# Mutations at the interface of a nanobody and a NUDIX hydrolase

Target, a NUDIX hydrolase from Actinomycetes: MTNLRGNPCDNTSVGVLITDPAGRLLLLRRATAPVGMAPVAGHVDDHGTPADAARREVTEEVGLTVRTLDPVADGWRPNACRRRPGPRGTGHHWFVYRAAVTGAVRADPEAAHEVGWYTPDEVRDLADRTVAHARGHVGAERFAEAPGIEPVWLRFLHDLALVDTATADLAAVDALAAGRPPRPRA

Starting nanobody: QVQLQESGGGLVQAGGSLRLSCAASGSISSFNVMGWYRQAPGKQRELVAAISYIGFTTYANSVKGRFTISRDNAANTVYLQMNSLKPEDTAVYYCNVRDISEDFSGTDYWGQGTQVTVSS

Computed backbone of the complex, before any changes:
Amino acid sequence: MTNLRGNPCDNTSVGVLITDPAGRLLLLRRATAPVGMAPVAGHVDDHGTPADAARREVTEEVGLTVRTLDPVADGWRPNACRRRPGPRGTGHHWFVYRAAVTGAVRADPEAAHEVGWYTPDEVRDLADRTVAHARGHVGAERFAEAPGIEPVWLRFLHDLALVDTATADLAAVDALAAGRPPRPRA
Amino acid sequence: QVQLQESGGGLVQAGGSLRLSCAASGSISSFNVMGWYRQAPGKQRELVAAISYIGFTTYANSVKGRFTISRDNAANTVYLQMNSLKPEDTAVYYCNVRDISEDFSGTDYWGQGTQVTVSS
């Protein structure tokens, strides 16, 4: 009975993968639940098409200008949202894009958003933190202090072959993404 | 259909180097992952290295620092530079292309494999 108070979720989100010439991935520390490091992401709401929302989110969250926006994939994930469940229940239809961008990263220093460029090895380390949390080895307070990848994004990065996470670990991550508490495994 | 043409295998002494290449032809989506797997006799096929269309790389721990994967997107060609080779690297190396579809599923295409033999 997780009756979320406030406006309902629109069940639609965008995510934007941005890399630099060195092959690093742009990630933000989310200021709101769910806790974790994620690419630029947000609800579509009434901001036009998913592509329009993606361009807006890039500008608003990291101050960059999209030069090109290429669709990567889209699909449903049963991930939790801080908003009340929408008409489609818990989850979002995600539209994931790759963007070429210009400008310098400018995050709001007052927001909890930390924005940085992460190497593949650093992304692996963040993924390991998420798995440890999903498995119950790292509690919620410690995870919030030093987060890993936001759980639904760990699933996406795995499906896009940007990290390699064991199948059993992914099941725990999926449960966490859906809002289920972490549980130790036997 | 996607066809893969591998080259660059062979016999080399321990400590030596080889460079594998694999060109993909045919119709693949704009978002794909190219990589190399290997299989030694009596063992299961294992990932060696992969590189996404956007340049994000993954390496098996056993090859980090010694192997470098790269790709040429215009030619849909992937390369594996193998340095400081060890006898344990002896295996058949398979090129792989994973063509990721719109629903996050993927189709795997495999090369026929090229033998790499590292003698002591």

The target site combines strand residues, including V72 to G75 and R98, with helical residues P120, V123, F156 and L160 and loop residues such as L162. Numbering is sequential along each chain, without an antibody scheme. Every structure and binding outcome described here is computed, not measured. Each variant is compared with the parent sequence, the best design up to that point.

## CDR2 and the flanking loops

Mutating binder F56L diminishes predicted target binding. The CDR2 phenylalanine rests against target P120, V123 and L162, whereas the variant has no reliable pose. Leucine is also hydrophobic but may cover this patch less well.

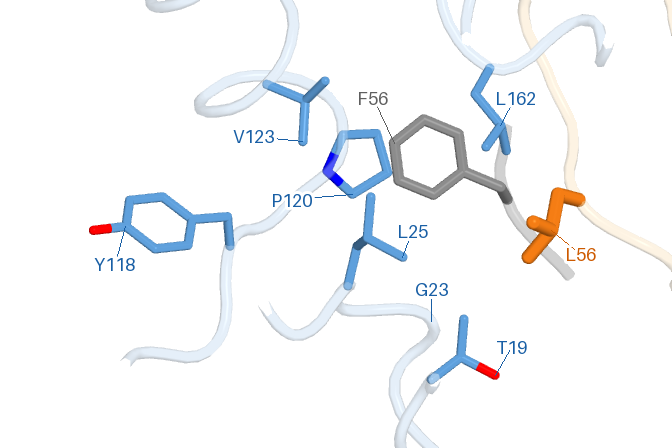
F56L near target P120, V123 and L162, with the old side chain gray, the new one orange and target residues blue. Each close-up shows one of several predicted models, with close polar atoms joined by dashes; the text goes by what most predictions agree on, which may be fewer bonds.

With V33A, F56L, I100V and F104W, predicted affinity falls. In the parent, binder V33 meets target A161, binder I100 meets target L160, and binder F104 lies between target A73 to G75 and F156. The variant's placement is uncertain, and F56L is unfavorable alone, so the other mutations cannot be judged.

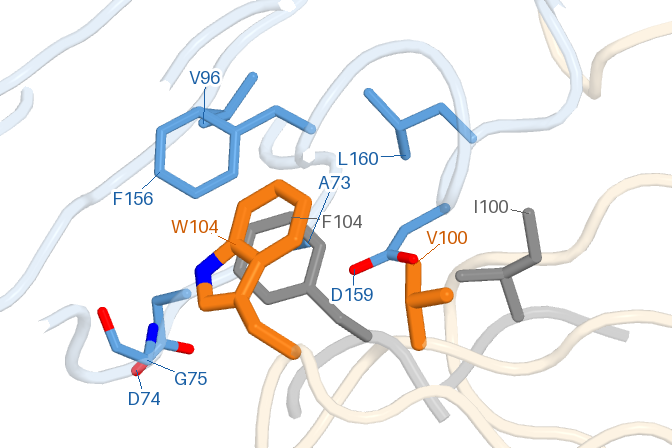
F104W and I100V near target D74, V96, F156 and L160.

Versus the parent sequence, the F56S variant is predicted to be a much weaker binder. No dependable pose emerges, probably because a small, polar serine cannot replace a ring against target P120, V123 and L162.

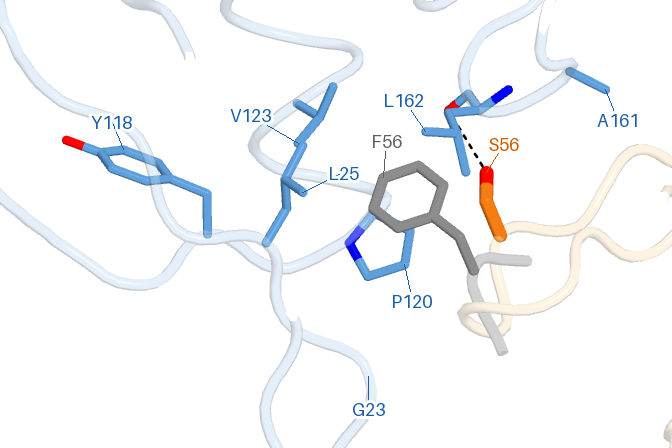
F56S near target P120, V123 and L162.

The variant carrying F31L, V33R, F56G and F104Y is predicted to bind less tightly. It shrinks the CDR1 side chain on target V72 and L160, adds charge beside target A161, and removes one ring while hydroxylating another. Its pose is unresolved, and no single mutation can be blamed.

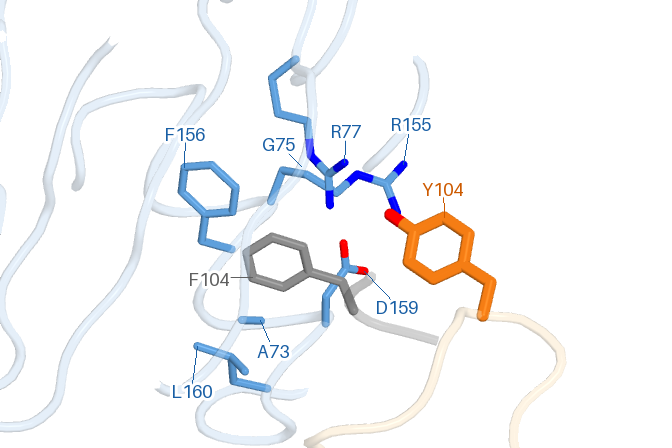
F104Y, laid onto the parent pose, near target G75, F156, D159 and L160.

Mutation T58N enhances predicted binding and enters the parent sequence. In CDR2, threonine has no consistent target contact, and asparagine only grazes target R124. So marginal a contact does not explain the gain.

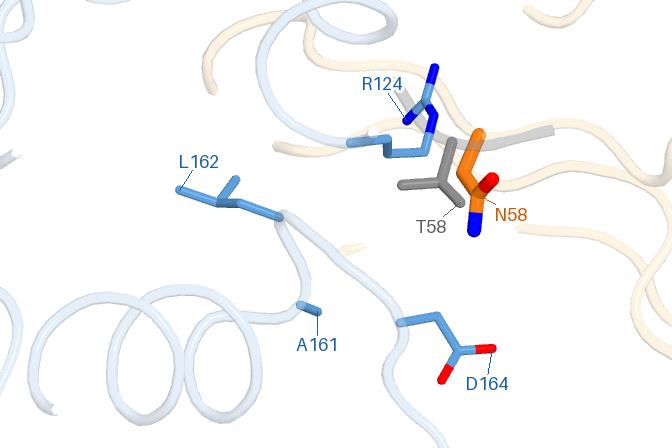
T58N near target R124, L162 and D164.

With F56I, predicted affinity falls sharply. The pose shifts, and isoleucine meets target R98 and L162, leaving target L25, P120 and V123. Binder F31, V33 and I54 find new contacts, but I54 loses target T19 and L162, and binder E102 loses its backbone hydrogen bond to target D74. The ring at 56 appears to help position the whole binder.

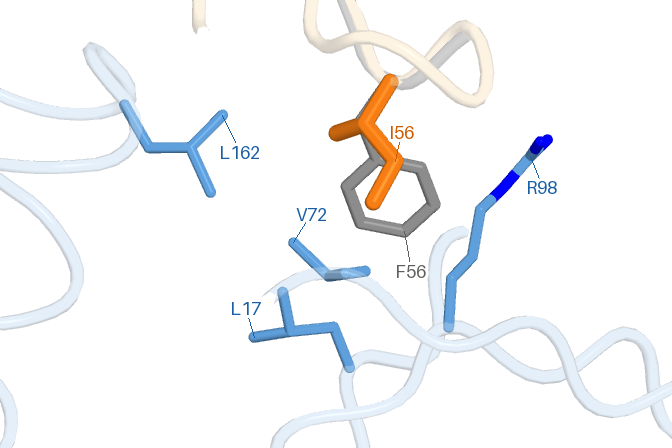
F56I near target V72, R98 and L162, with the parent laid onto the new pose.

## The CDR3 backbone and the CDR2 patch

The E102Y variant is probably a much weaker binder than the parent. CDR3 residue E102 pairs backbone to backbone with target D74, and the variant cannot be placed with confidence. Tyrosine removes a negative charge near that aspartate, but its bulk may disturb the pairing.

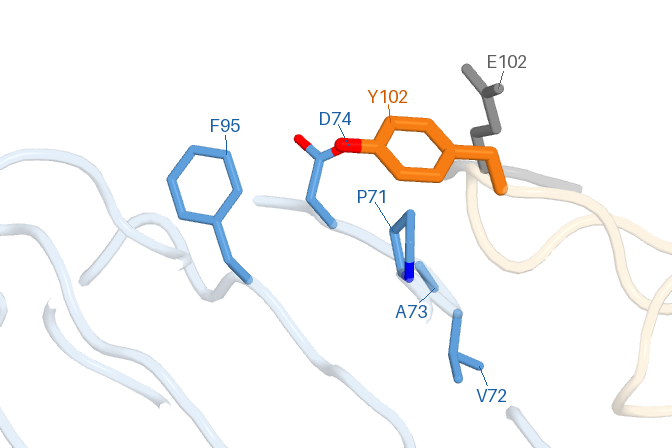
E102Y near target V72, A73 and D74.

The F56W variant is predicted to bind more tightly and becomes the parent sequence. Tryptophan retains the packing on target L25, P120, V123 and L162 and adds a hydrogen bond to the backbone of target G23. The indole plausibly helps by combining a broad nonpolar face with an NH donor.

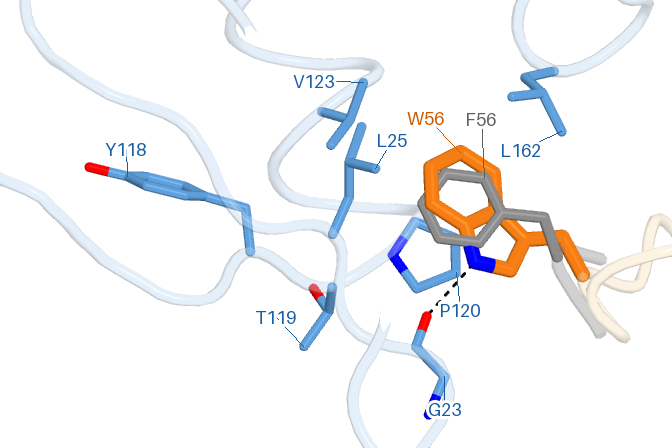
F56W near target G23, L25, P120, V123 and L162.

Together, the CDR3 mutations I100Y, S101N, E102Q and F104Y diminish predicted binding. In a different pose, binder Y100 trades target L160 for packing and a hydrogen bond with target D159, while binder N101 and Q102 have no lasting contacts. Binder Y104 leaves the phenylalanine's site and merely brushes target W76 and R77. The new bond apparently cannot offset these losses.

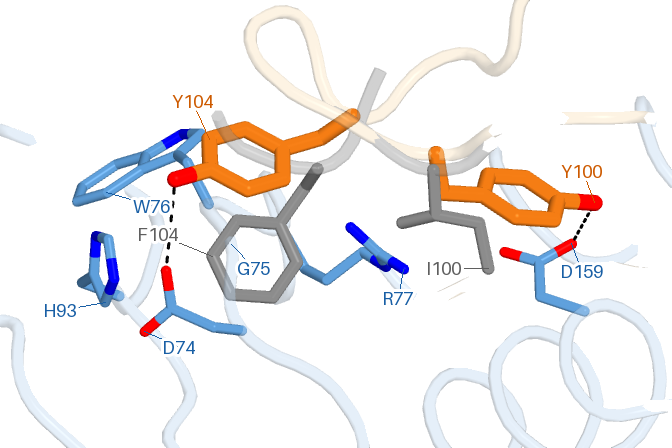
F104Y and I100Y near target W76, R77 and D159, with the parent laid onto the new pose.

With W56T, predicted affinity drops steeply, and no reliable pose remains. Threonine is probably too short to span the hydrophobic patch or reach target G23 as tryptophan does.

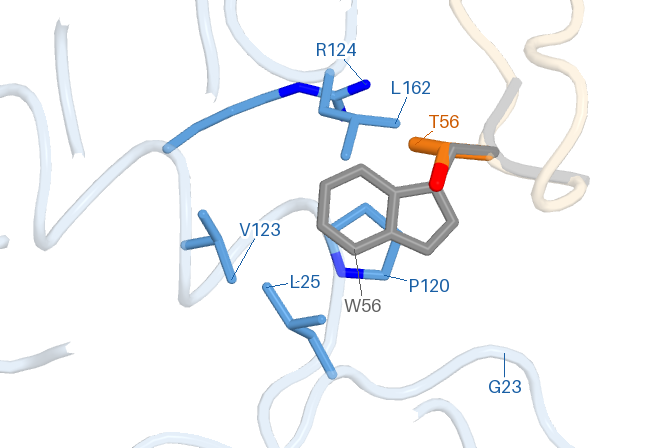
W56T, laid onto the parent pose, near target G23, P120, V123 and L162.

The Y53F variant is probably about as good a binder as the parent, which is retained. In CDR2, Y53 hydrogen-bonds through its backbone to target R98 and also bonds to the backbone of target L160. Phenylalanine makes only faint contact with target L17, R98 and L160, so those bonds seem dispensable.

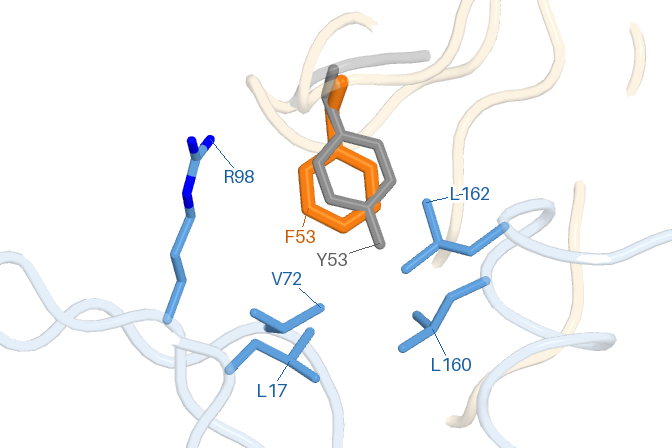
Y53F near target L17, R98 and L160.

The W56H variant is predicted to bind far less tightly and lacks a settled pose. Histidine is aromatic and can donate a hydrogen bond, but it is likely too small and polar for target L25, P120, V123 and L162.

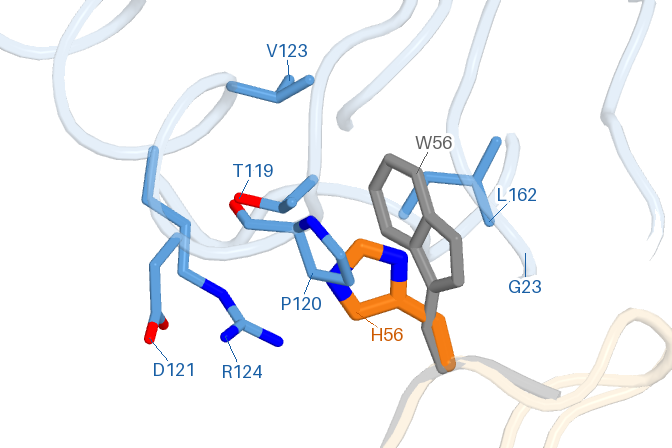
W56H, laid onto the parent pose, near target G23, P120, V123 and L162.

## CDR1 and CDR3 along the target strands

Mutation F31L greatly diminishes predicted binding. In the current parent, this CDR1 ring lies against target P71, V72 and R98, and leucine keeps only V72. A flat ring seems better able to cover the proline and arginine together.

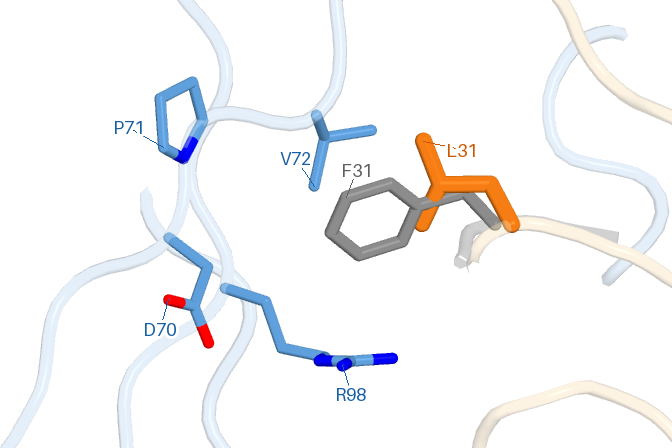
F31L near target P71, V72 and R98.

With F104N, predicted affinity falls markedly. The CDR3 phenylalanine nestles among target A73, D74, G75, V96, F156, D159 and L160, whereas asparagine holds no steady contact and the pose changes. This suggests that the ring is a hydrophobic anchor that a small amide cannot replace.

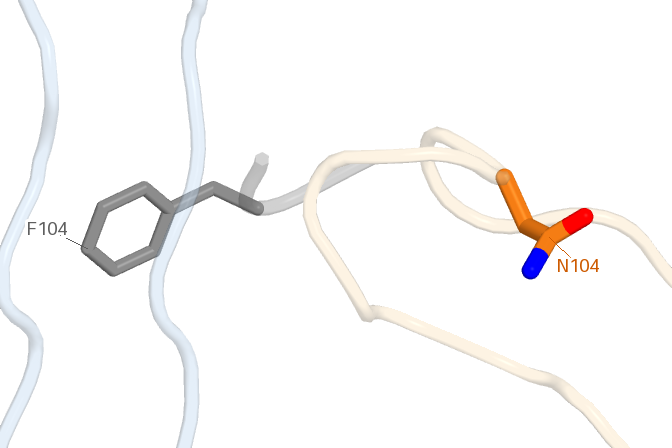
F104N with the parent laid onto the new pose and no target residue close enough to draw.

The D103K variant is probably a weaker binder than the parent. The CDR3 aspartate only skims target D74, and lysine only skims target A73. Although a positive charge might seem suited to D74, no salt bridge appears, and the contacts leave the loss unexplained.

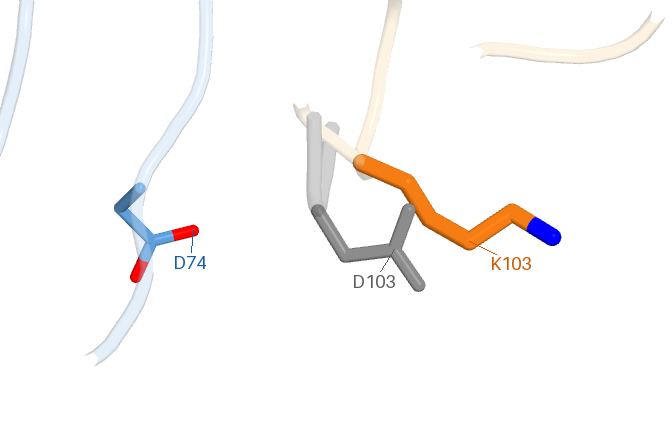
D103K near target D74.

## Packing across the binding loops

The variant combining I54L, I100L, E102G and G106V is predicted to bind more tightly, and all four mutations are carried forward. Binder L54 adds target T19 to its contacts with target R98 and L162, and binder Y53 now rests on target L162. Binder L100 stays on target L160, binder V106 lightly touches target D159, and binder G102 keeps the backbone bond to target D74 without a nearby like charge. Better packing or reduced repulsion could contribute, but no mutation is isolated.

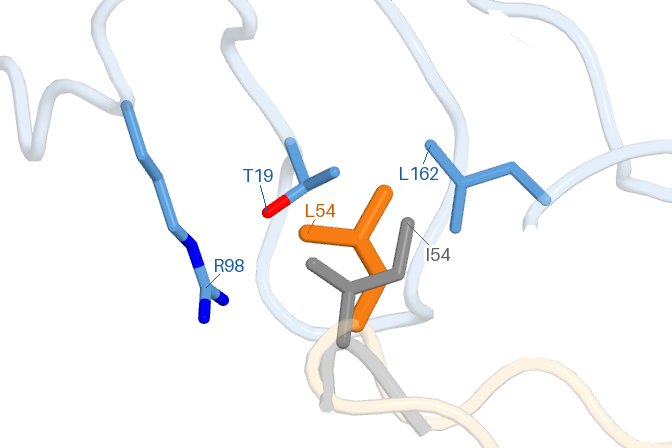
I54L near target T19, R98 and L162.

Mutation F31I strongly diminishes predicted binding. Like leucine, isoleucine retains target V72 but loses target P71 and R98, which suggests that hydrophobicity without the ring's reach is insufficient.

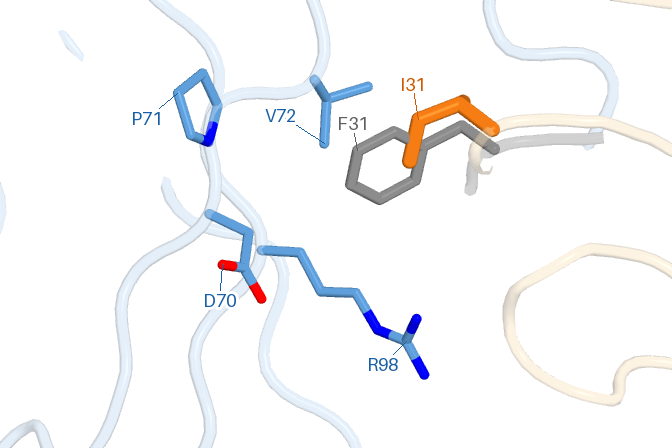
F31I near target P71, V72 and R98.

With W56I, predicted affinity falls sharply, and the pose is undetermined. Isoleucine has no side-chain donor for target G23 and probably covers too little of the surface around target P120 and V123.

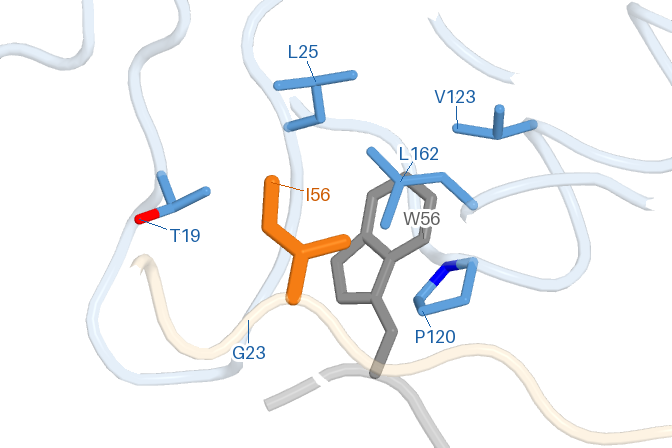
W56I near target G23, L25, P120, V123 and L162.

## What the target wants from a binder

The best design carries I54L, F56W, T58N, I100L, E102G and G106V. It has a confidently modelled interface and is predicted to bind far better than the starting nanobody.

Its sequence is: QVQLQESGGGLVQAGGSLRLSCAASGSISSFNVMGWYRQAPGKQRELVAAISYLGWTNYANSVKGRFTISRDNAANTVYLQMNSLKPEDTAVYYCNVRDLSGDFSVTDYWGQGTQVTVSS

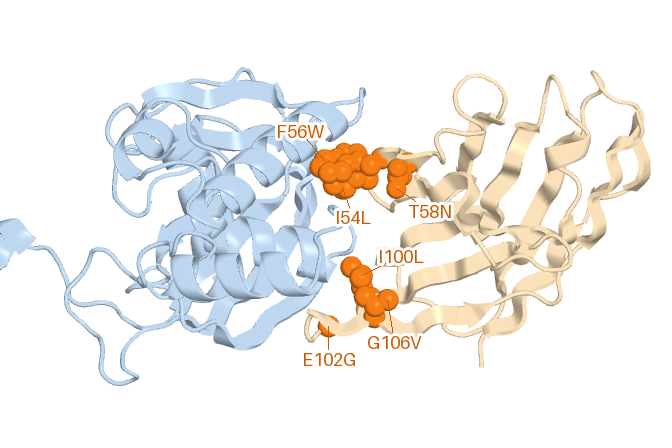
The final complex, with the target pale blue, the binder pale orange and side chains that differ from the start as orange spheres.

The predictions favor large, hydrophobic aromatic side chains at three binder positions. Position 56 does best with tryptophan, which covers target L25, P120, V123 and L162 and bonds to target G23. Position 31 favors phenylalanine against target P71, V72 and R98. Position 104 favors phenylalanine between the target strand at A73 to G75 and the helix bearing F156 and L160.

Around these anchors, the favored design has leucines at binder positions 54 and 100, valine at 106 and glycine at 102, whose backbone pairs with target D74; these are supported only as a set. Asparagine is favored over threonine at binder position 58 for unclear reasons, and position 53 accepts tyrosine or phenylalanine. The predictions argue against aliphatic residues at binder positions 31 and 56, smaller polar residues at 56 and 104, tyrosine at 102 and lysine at 103.